# Substitutions in a minibinder against a YbaK-like domain

The target was a YbaK/aminoacyl-tRNA synthetase-associated domain-containing protein from the Patescibacteria group. The site comprised strands and neighbouring loops and helices, and the binder was a 64-residue minibinder.

Target sequence: MNVEEFLKSKGVDYILHEHPAVYTCGEAEEYNKNIPGIAAKNLFLRDKKGTRYFLVVSPAKKQIDLKKFAQLAEVNKVTFASKETLEGKLGLAAGAVSPFGLLNDTDKEVELFIDEEIYNADIVSFHPNINTATLELSKDMFRKFLEVIERKFKIIGL

Starting binder sequence: SIEEILARLKAQREELFRQIPENGPSEKNPRVRRLYEEYKEVAAAYQAYKEIYERLQREADDDQ

In silico complex, binder last:
Amino acid sequence: MNVEEFLKSKGVDYILHEHPAVYTCGEAEEYNKNIPGIAAKNLFLRDKKGTRYFLVVSPAKKQIDLKKFAQLAEVNKVTFASKETLEGKLGLAAGAVSPFGLLNDTDKEVELFIDEEIYNADIVSFHPNINTATLELSKDMFRKFLEVIERKFKIIGL
Amino acid sequence: SIEEILARLKAQREELFRQIPENGPSEKNPRVRRLYEEYKEVAAAYQAYKEIYERLQREADDDQ
């Protein structure tokens, strides 16, 4: 399902920003400095056995402690999921991971974790499953998105 | 009061957000670009006053 079509159908308002493809945080920063609020990044992780998968949404500028996340997720160790797994479960390329990819996780197998800084931000921005655009959402609209996808999620401090 | 300023700025920001088309600001539509610049200014002002308000609340809690 197209991200924009889904958001419109659920009354989730946003502002679209189109830009050339970005592959690094440095490239993204040039475009994000003109968007208010916090730019998010998304980590697609798995446990060591490859039986549990996690989508972690955090501020783009924040270094993420994977050991701390593993403790919060109650697993011994986490690592990044493979490109093949990312494409298979969320339908996403590595540079375009976002919480909107959960629309493709129809079996609801991916566990969602949201950094409290993102959850409480007045304005947040994400790629809409492609790296040539950014969606700007208000706090209320991001929380509405979380509600309308009908997914459990945990708010965490990283 | 700071609370009244925050309420006005929040309402302005939300109203401007609603007026901006989903396809966002572009050079092709200078009216939308001006609306988005105004929105950014209001968002920045809101954030600045919010930081002041939160500092004052912490100081009041520390003084009780």
């Amino acid at each position: 399902m197209n991200v924009e079509e889904f958001l419109k159908s659920k009354g989730v308002d946003y502002i679209l920003h189109e830009h050339p493809a970005v592959y690094t945080c440095g490239e993204a920063e040039e475009y994000n400095k003109n968007i208010p609020g916090i730019a998010a990044k998304n980590l697609f992780l798995r446990d060591k056995k490859g039986t549990r998968y996690f989508l972690v949404v955090s501020p783009a500028k924040k270094q993420i402690d994977l050991k701390k996340f593993a403790q919060l997720a109650e697993v011994n160790k986490v690592t990044f999921a493979s490109k093949e797994t990312l494409e298979g479960k969320l339908g996403l390329a590595a540079g375009a991971v976002s919480p909107f990819g959960l629309l493709n996780d129809t079996d609801k197998e991916v566990e969602l974790f949201i950094d409290e800084e993102i959850y409480n931000a007045d304005i947040v921005s994400f790629h809409p499953n492609i790296n040539t655009a950014t969606l700007e959402l208000s706090k209320d609209m991001f929380r509405k998105f979380l509600e309308v996808i009908e997914r459990k999620f945990k708010i965490i401090g990283l | 009061s700071i609370e009244e300023i925050l309420a006005r700025l929040k309402a302005q920001r939300e109203e401007l957000f609603r007026q901006i088309p989903e396809n966002g600001p572009s050079e092709k539509n200078p009216r939308v670009r001006r609306l988005y610049e105004e929105y950014k200014e209001v968002a920045a002002a809101y954030q600045a006053y919010k930081e002041i308000y939160e500092r004052l609340q912490r100081e009041a809690d520390d003084d009780q």

Initially, binder helix 1 lay against target K8 and D13 to L16, the following loop touched target H17, and helix 2 met target I15, H17, P36, D122 and E136. All structures and outcomes here are computed predictions, plausible but not verified by measurement. Each trial made substitutions in the current lead, the best binder up to that point.

## The helical faces

Model output for E14K with E22W, in trial 1, indicated impaired binding. In helix 1, binder E14 had sat near the like-charged target D140, while binder E22 had formed a salt bridge with target K8, packed against Y14 and bonded backbone to backbone with L16. The variant could not be placed reliably, so loss of the salt bridge was only a possible cause.

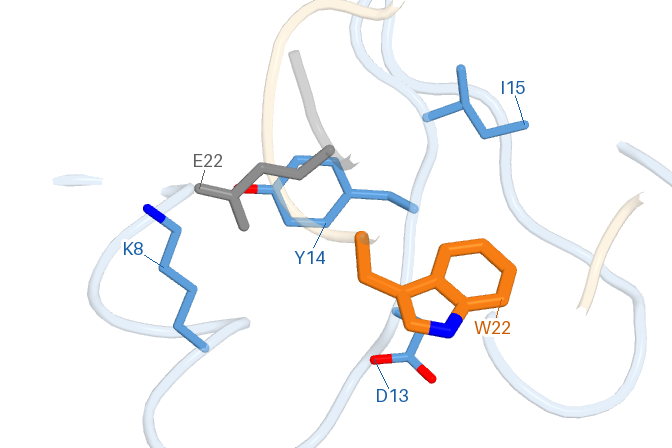
Binder E22W near target K8, D13, Y14 and I15, with the old side chain gray, the new one orange and target residues blue. Only one of the repeated predictions is pictured each time, with dashes for its possible hydrogen bonds; the description keeps to bonds found in a majority of the models.

In trial 2, the predicted binding outcome for E22I with Y39I, relative to the current lead, was a loss. Binder Y39, in helix 2, had rested on target P36 and hydrogen-bonded to E136. Isoleucine can supply neither that bond nor the charge of binder E22, although no dependable pose emerged to support either explanation.

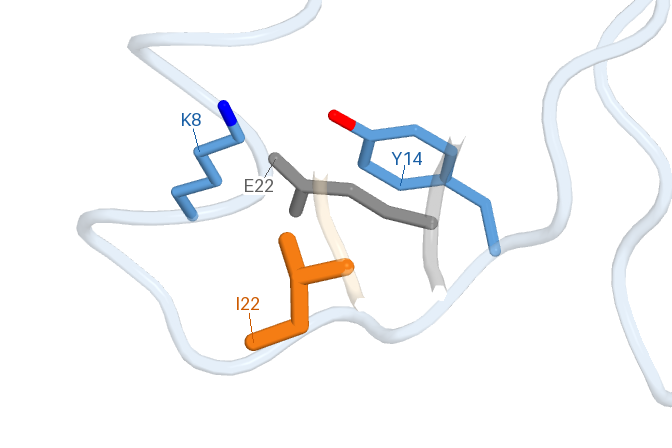
Binder E22I, overlaid on the earlier pose, beside target K8 and Y14.

Trial 3 assessed I20W with A43R, and modelled binding was weaker than that of the current lead. Binder I20 in helix 1 had contacted target I15, and binder A43 in helix 2 had contacted target P36. Larger side chains may have fitted these places poorly, but their contacts remained uncertain.

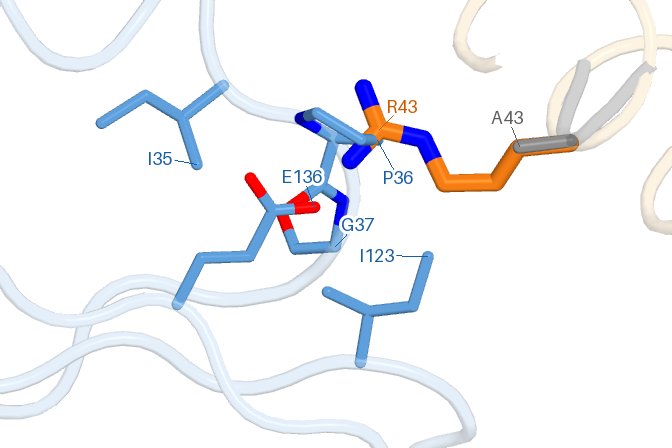
Binder A43R, overlaid on the earlier pose, near target P36, I123 and E136.

With Y36P and Y46F in trial 4, predicted binding dropped. In helix 2, binder Y36 had lain against target I15 and H17 and hydrogen-bonded to H17 and E136, whereas binder Y46 had only grazed target D122. Proline lacks the hydroxyl and tends to disrupt helices, making it the likelier cause, though the variant had no reliable pose.

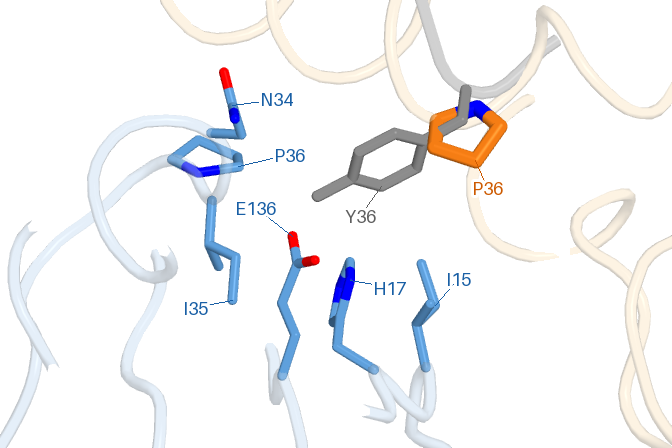
Binder Y36P, overlaid on the earlier pose, near target I15, H17 and E136.

## The loop and its flanking helices

Model output for the loop substitutions P25R and E27V, in trial 5, indicated greatly improved binding. Binder P25 had touched target H17, and binder E27 had lacked a steady partner. Now R25 lay along target K8 and Y14, despite sharing the lysine's charge, and V27 rested against target H17. Both formed backbone hydrogen bonds with the backbone of target L16.

Binder E22 gave up its salt bridge and its contacts with target Y14 and L16, while binder F17 gained target L137 and M141, and binder P21 gained target D13. The loop appeared to pair with the target strand, plausibly helped by a backbone NH that proline lacks and by valine's preference for extended conformations. Neither substitution was tested alone, and both were carried forward.

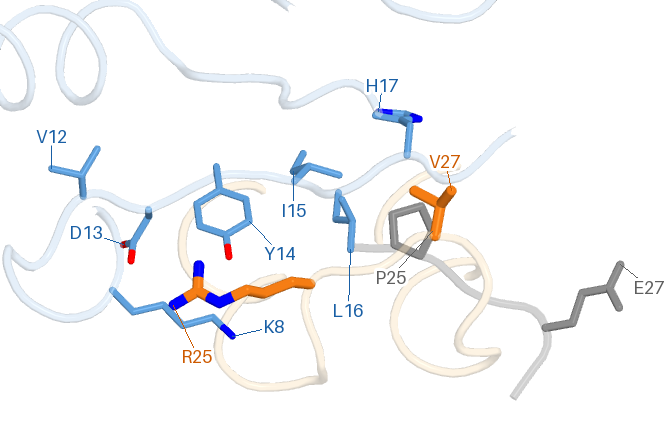
Binder P25R and E27V, with the old binder overlaid on the new pose, beside target K8, Y14, L16 and H17.

In trial 6, the computed binding outcome for Y36F with Y39R was a large loss against the new lead. Both binder tyrosines had packed against target I15 and hydrogen-bonded to E136. Phenylalanine keeps the ring without the hydroxyl, suggesting that the hydroxyl mattered, but the arginine could equally have been responsible, and no trustworthy pose was obtained.

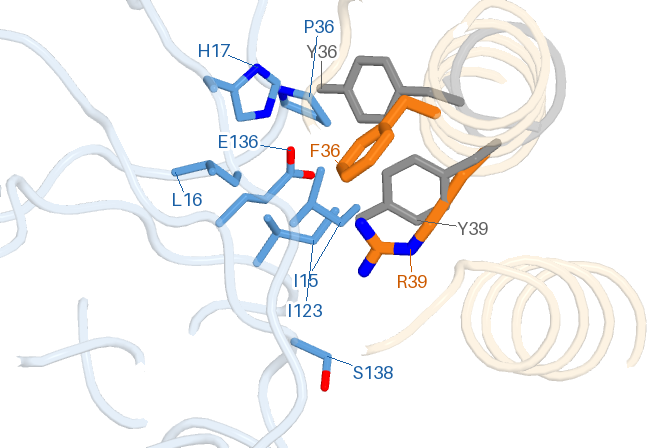
Binder Y36F and Y39R, overlaid on the earlier pose, near target I15, H17 and E136.

Trial 7 examined K10S with P21T, both in helix 1, and predicted binding was stronger than that of the current lead. Binder position 10 had no steady contact before or after, and T21 touched target D13 as the proline had. Binder E14 no longer sat close to target D140, which may have eased repulsion, but the contacts did not clearly explain the gain. Both substitutions were kept.

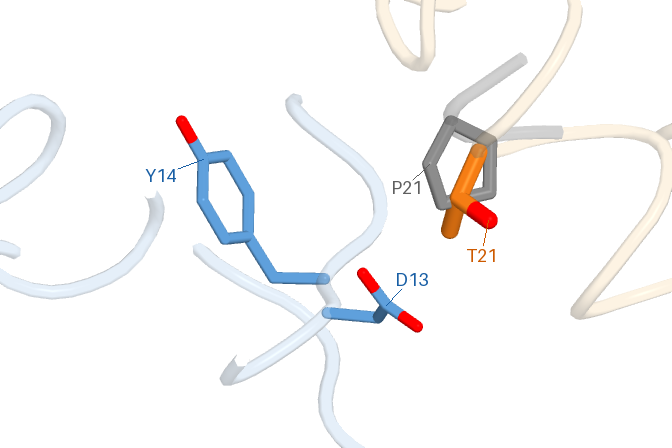
Binder P21T beside target D13 and Y14.

Given R13F and Y36W in trial 8, modelled binding fell sharply. Binder R13, in helix 1, had only brushed target D122 and I123. Tryptophan at binder position 36 may have been unable to reproduce the tyrosine's fit against target I15, H17 and E136, although the variant could not be positioned with confidence.

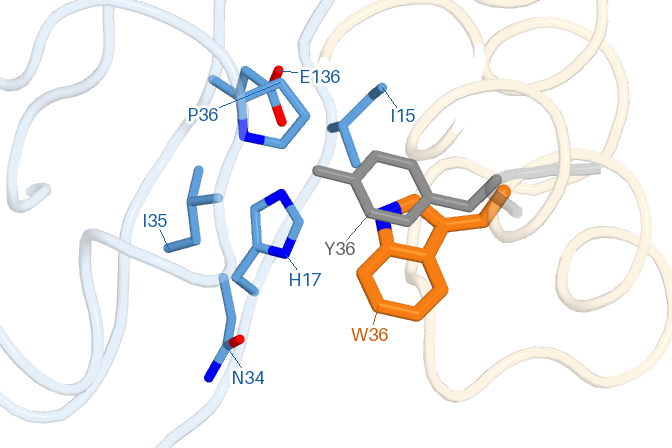
Binder Y36W near target I15, H17, P36 and E136.

Model output for R13Y with S26V, in trial 9, indicated severely impaired binding. Binder Y13 gained packing against target I123 and S138. However, binder S26 had contacted target L16 and hydrogen-bonded to E18, whereas valine only skimmed target I15 and L16. Binder R25 also shifted from target K8 and Y14 to L16. Disturbance of the loop may have outweighed the new aromatic contact.

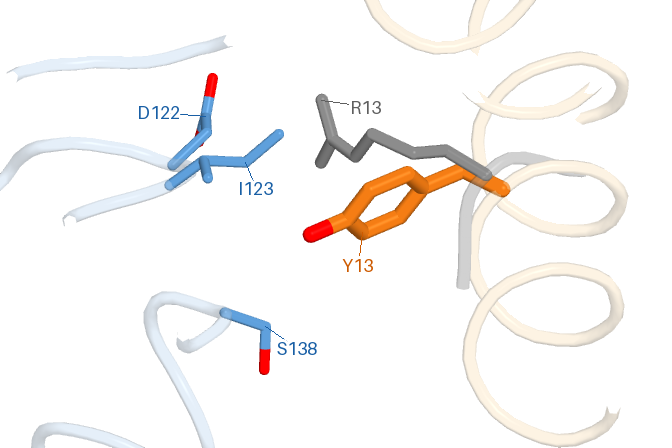
Binder R13Y beside target D122, I123 and S138.

## Helix 1 at the target strands

In trial 10, the predicted binding outcome for F17V with S26R was a large loss. Binder F17 had spanned target D13, Y14, I15, S138 and M141, while valine scarcely reached D13 and I15. Binder R26 kept the contact with target L16 and formed salt bridges with E4 and E18, which apparently could not compensate for removing the ring and the serine.

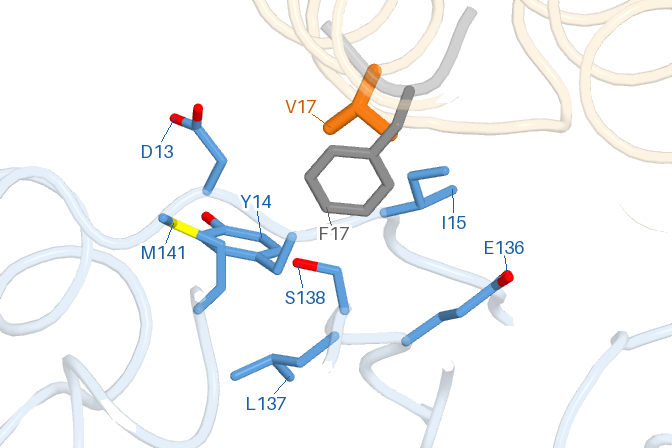
Binder F17V near target D13, Y14, I15, S138 and M141.

The variant in trial 11 carried F17R and I20M, and its computed binding was far weaker than that of the current lead. Binder R17 retained only target S138, while binder M20 still met target I15. Binder R25 gained a salt bridge with target D13, but hydrogen bonds from binder R25 to the target Y14 backbone and from binder Y36 to target H17 disappeared. Reduced packing at position 17 again seemed a likely cause.

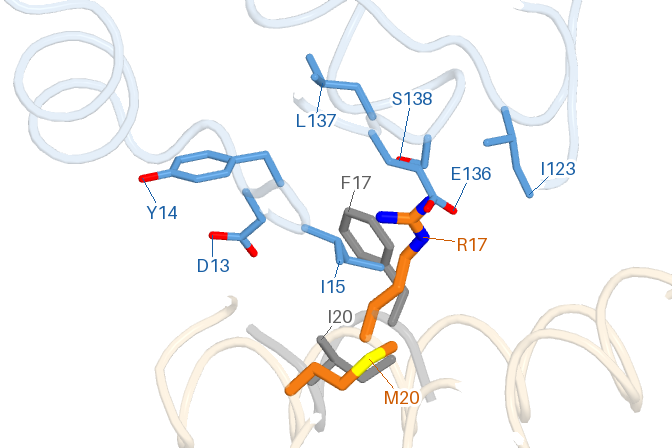
Binder F17R and I20M near target D13, Y14, I15 and S138.

With F17L and K50R in trial 12, expected binding dropped steeply. Binder L17 contacted target D13 and I15 but missed Y14, S138 and M141, suggesting that hydrophobicity could not replace the ring's reach. In helix 2, binder R50 preserved the salt bridge with target D122 but approached the like-charged K139. Binder R25, Y36 and Y39 also lost hydrogen bonds.

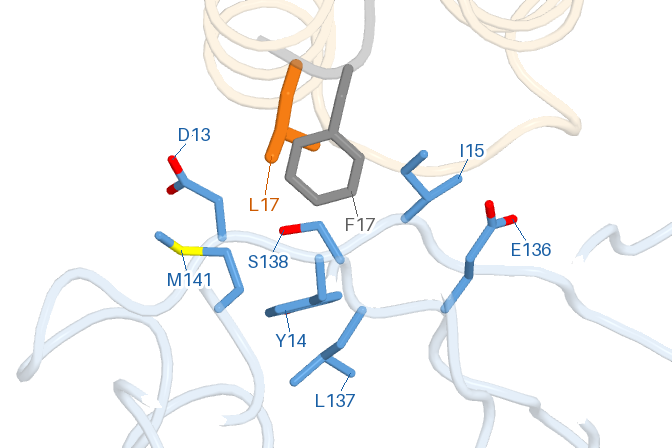
Binder F17L near target D13, Y14, I15, S138 and M141.

## Helix 2 and the adjoining loop

Model output for T21N with A43R, in trial 13, indicated greatly impaired binding. Both residues kept their earlier contacts. Binder N21 added a hydrogen bond to the target Y14 backbone, and binder R43 reached target I123 and formed a salt bridge with E136. Meanwhile, binder R25, Y36 and Y39 lost their bonds to target Y14, H17 and E136, respectively. The new side chains may have competed for partners that were already engaged.

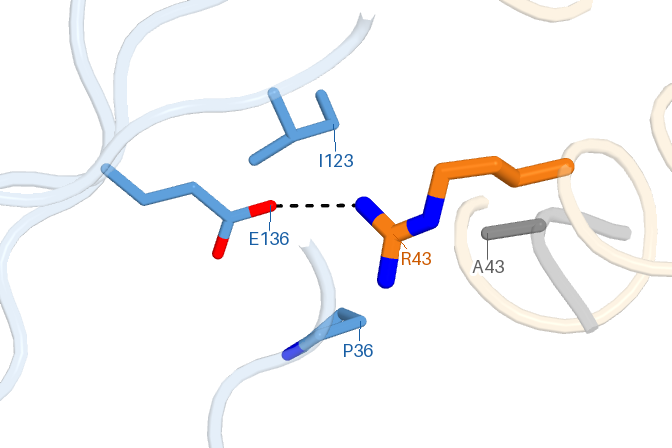
Binder A43R beside target P36, I123 and E136.

In trial 14, the modelled binding outcome for E14D with Y36Q was a large loss. Binder E14 had grazed target S138, and aspartate made no steady contact. Binder Q36 still touched target H17 but lacked the tyrosine's hydrogen bonds and its packing against target I15 and E136. These losses probably outweighed gains elsewhere, including a hydrogen bond from binder K40 to target N34.

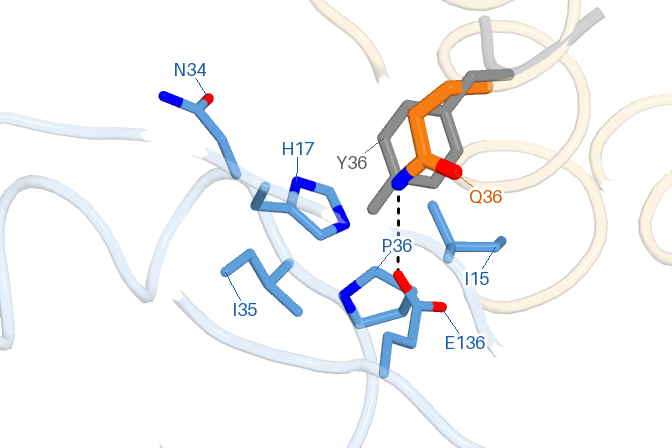
Binder Y36Q near target I15, H17, N34 and E136.

Trial 15 assessed E14R with Y39H, and predicted binding was much weaker than that of the current lead. Binder R14 hardly reached target D140, although binder R13 gained a salt bridge with target D122. Binder H39 kept the hydrogen bond to target E136 but lost the tyrosine's packing against I15 and E136, and binder F17 lost target M141. This suggested that a hydrogen bond alone was insufficient at position 39.

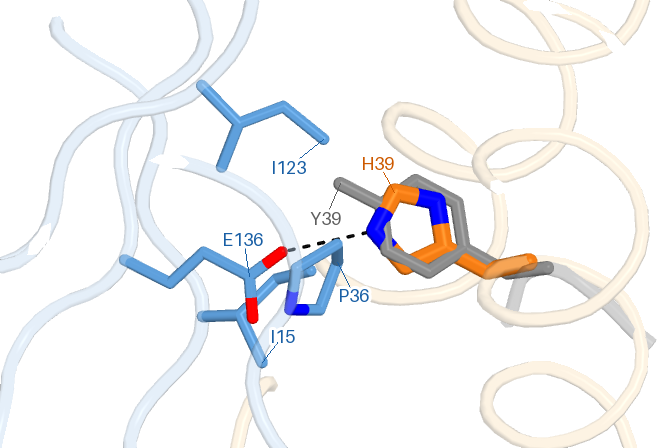
Binder Y39H near target I15, P36, I123 and E136.

Given V27N and K28R in trial 16, computed binding stayed about level. Binder N27 preserved the backbone pairing with target L16 and the contact with H17, and added a hydrogen bond to the target E18 backbone. Binder R28 retained the lysine's salt bridge with target E18. Binder Y36 lost its bond to target H17 and binder E14 again approached target D140, possibly offsetting the addition. The substitutions were not kept.

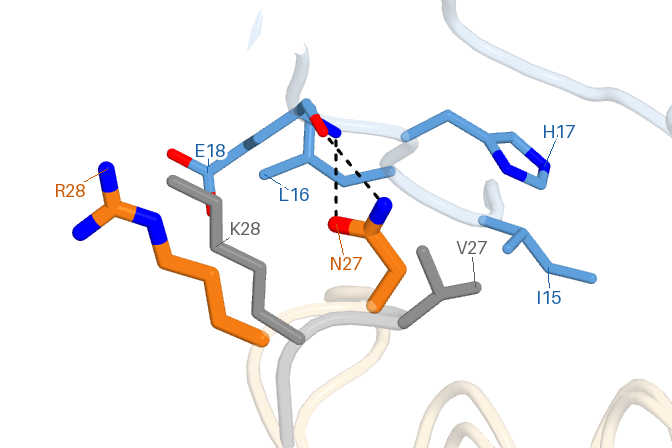
Binder V27N and K28R beside target I15, L16, H17 and E18.

## The resulting interface

The best design came from trial 7 and carried K10S, P21T, P25R and E27V. Its predicted binding was far stronger than that of the starting design, and its interface was modelled with confidence.

Final binder sequence: SIEEILARLSAQREELFRQITENGRSVKNPRVRRLYEEYKEVAAAYQAYKEIYERLQREADDDQ

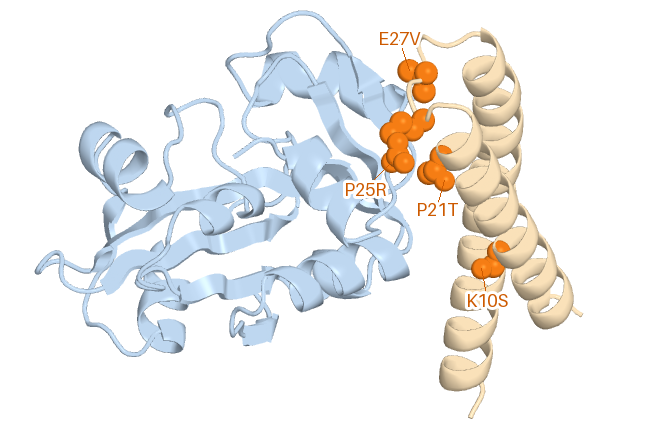
The final complex, with the target pale blue, the binder pale orange and side chains that differ from the start as orange spheres.

The predictions favored a binder loop whose backbone paired with target L16 through positions 25 and 27. Arginine served at 25 and either valine or asparagine at 27, while S26 and a positive residue at 28 engaged target E18. On the binder helices, they favored a broad aromatic ring at 17, reaching from target D13 to M141, and tyrosines at 36 and 39 that combined packing against target I15 with hydrogen bonds to E136. Binder I20 on target I15, a small A43 against target P36 and K50 paired with target D122 supported this core.

Because substitutions came in pairs, these preferences remained inferences. The predictions disfavored designs with smaller or charged residues at binder position 17, replacements for Y36 or Y39, valine or arginine at 26, or arginine at 43. Added salt bridges did not rescue predicted binding where established packing and hydrogen bonds were lost.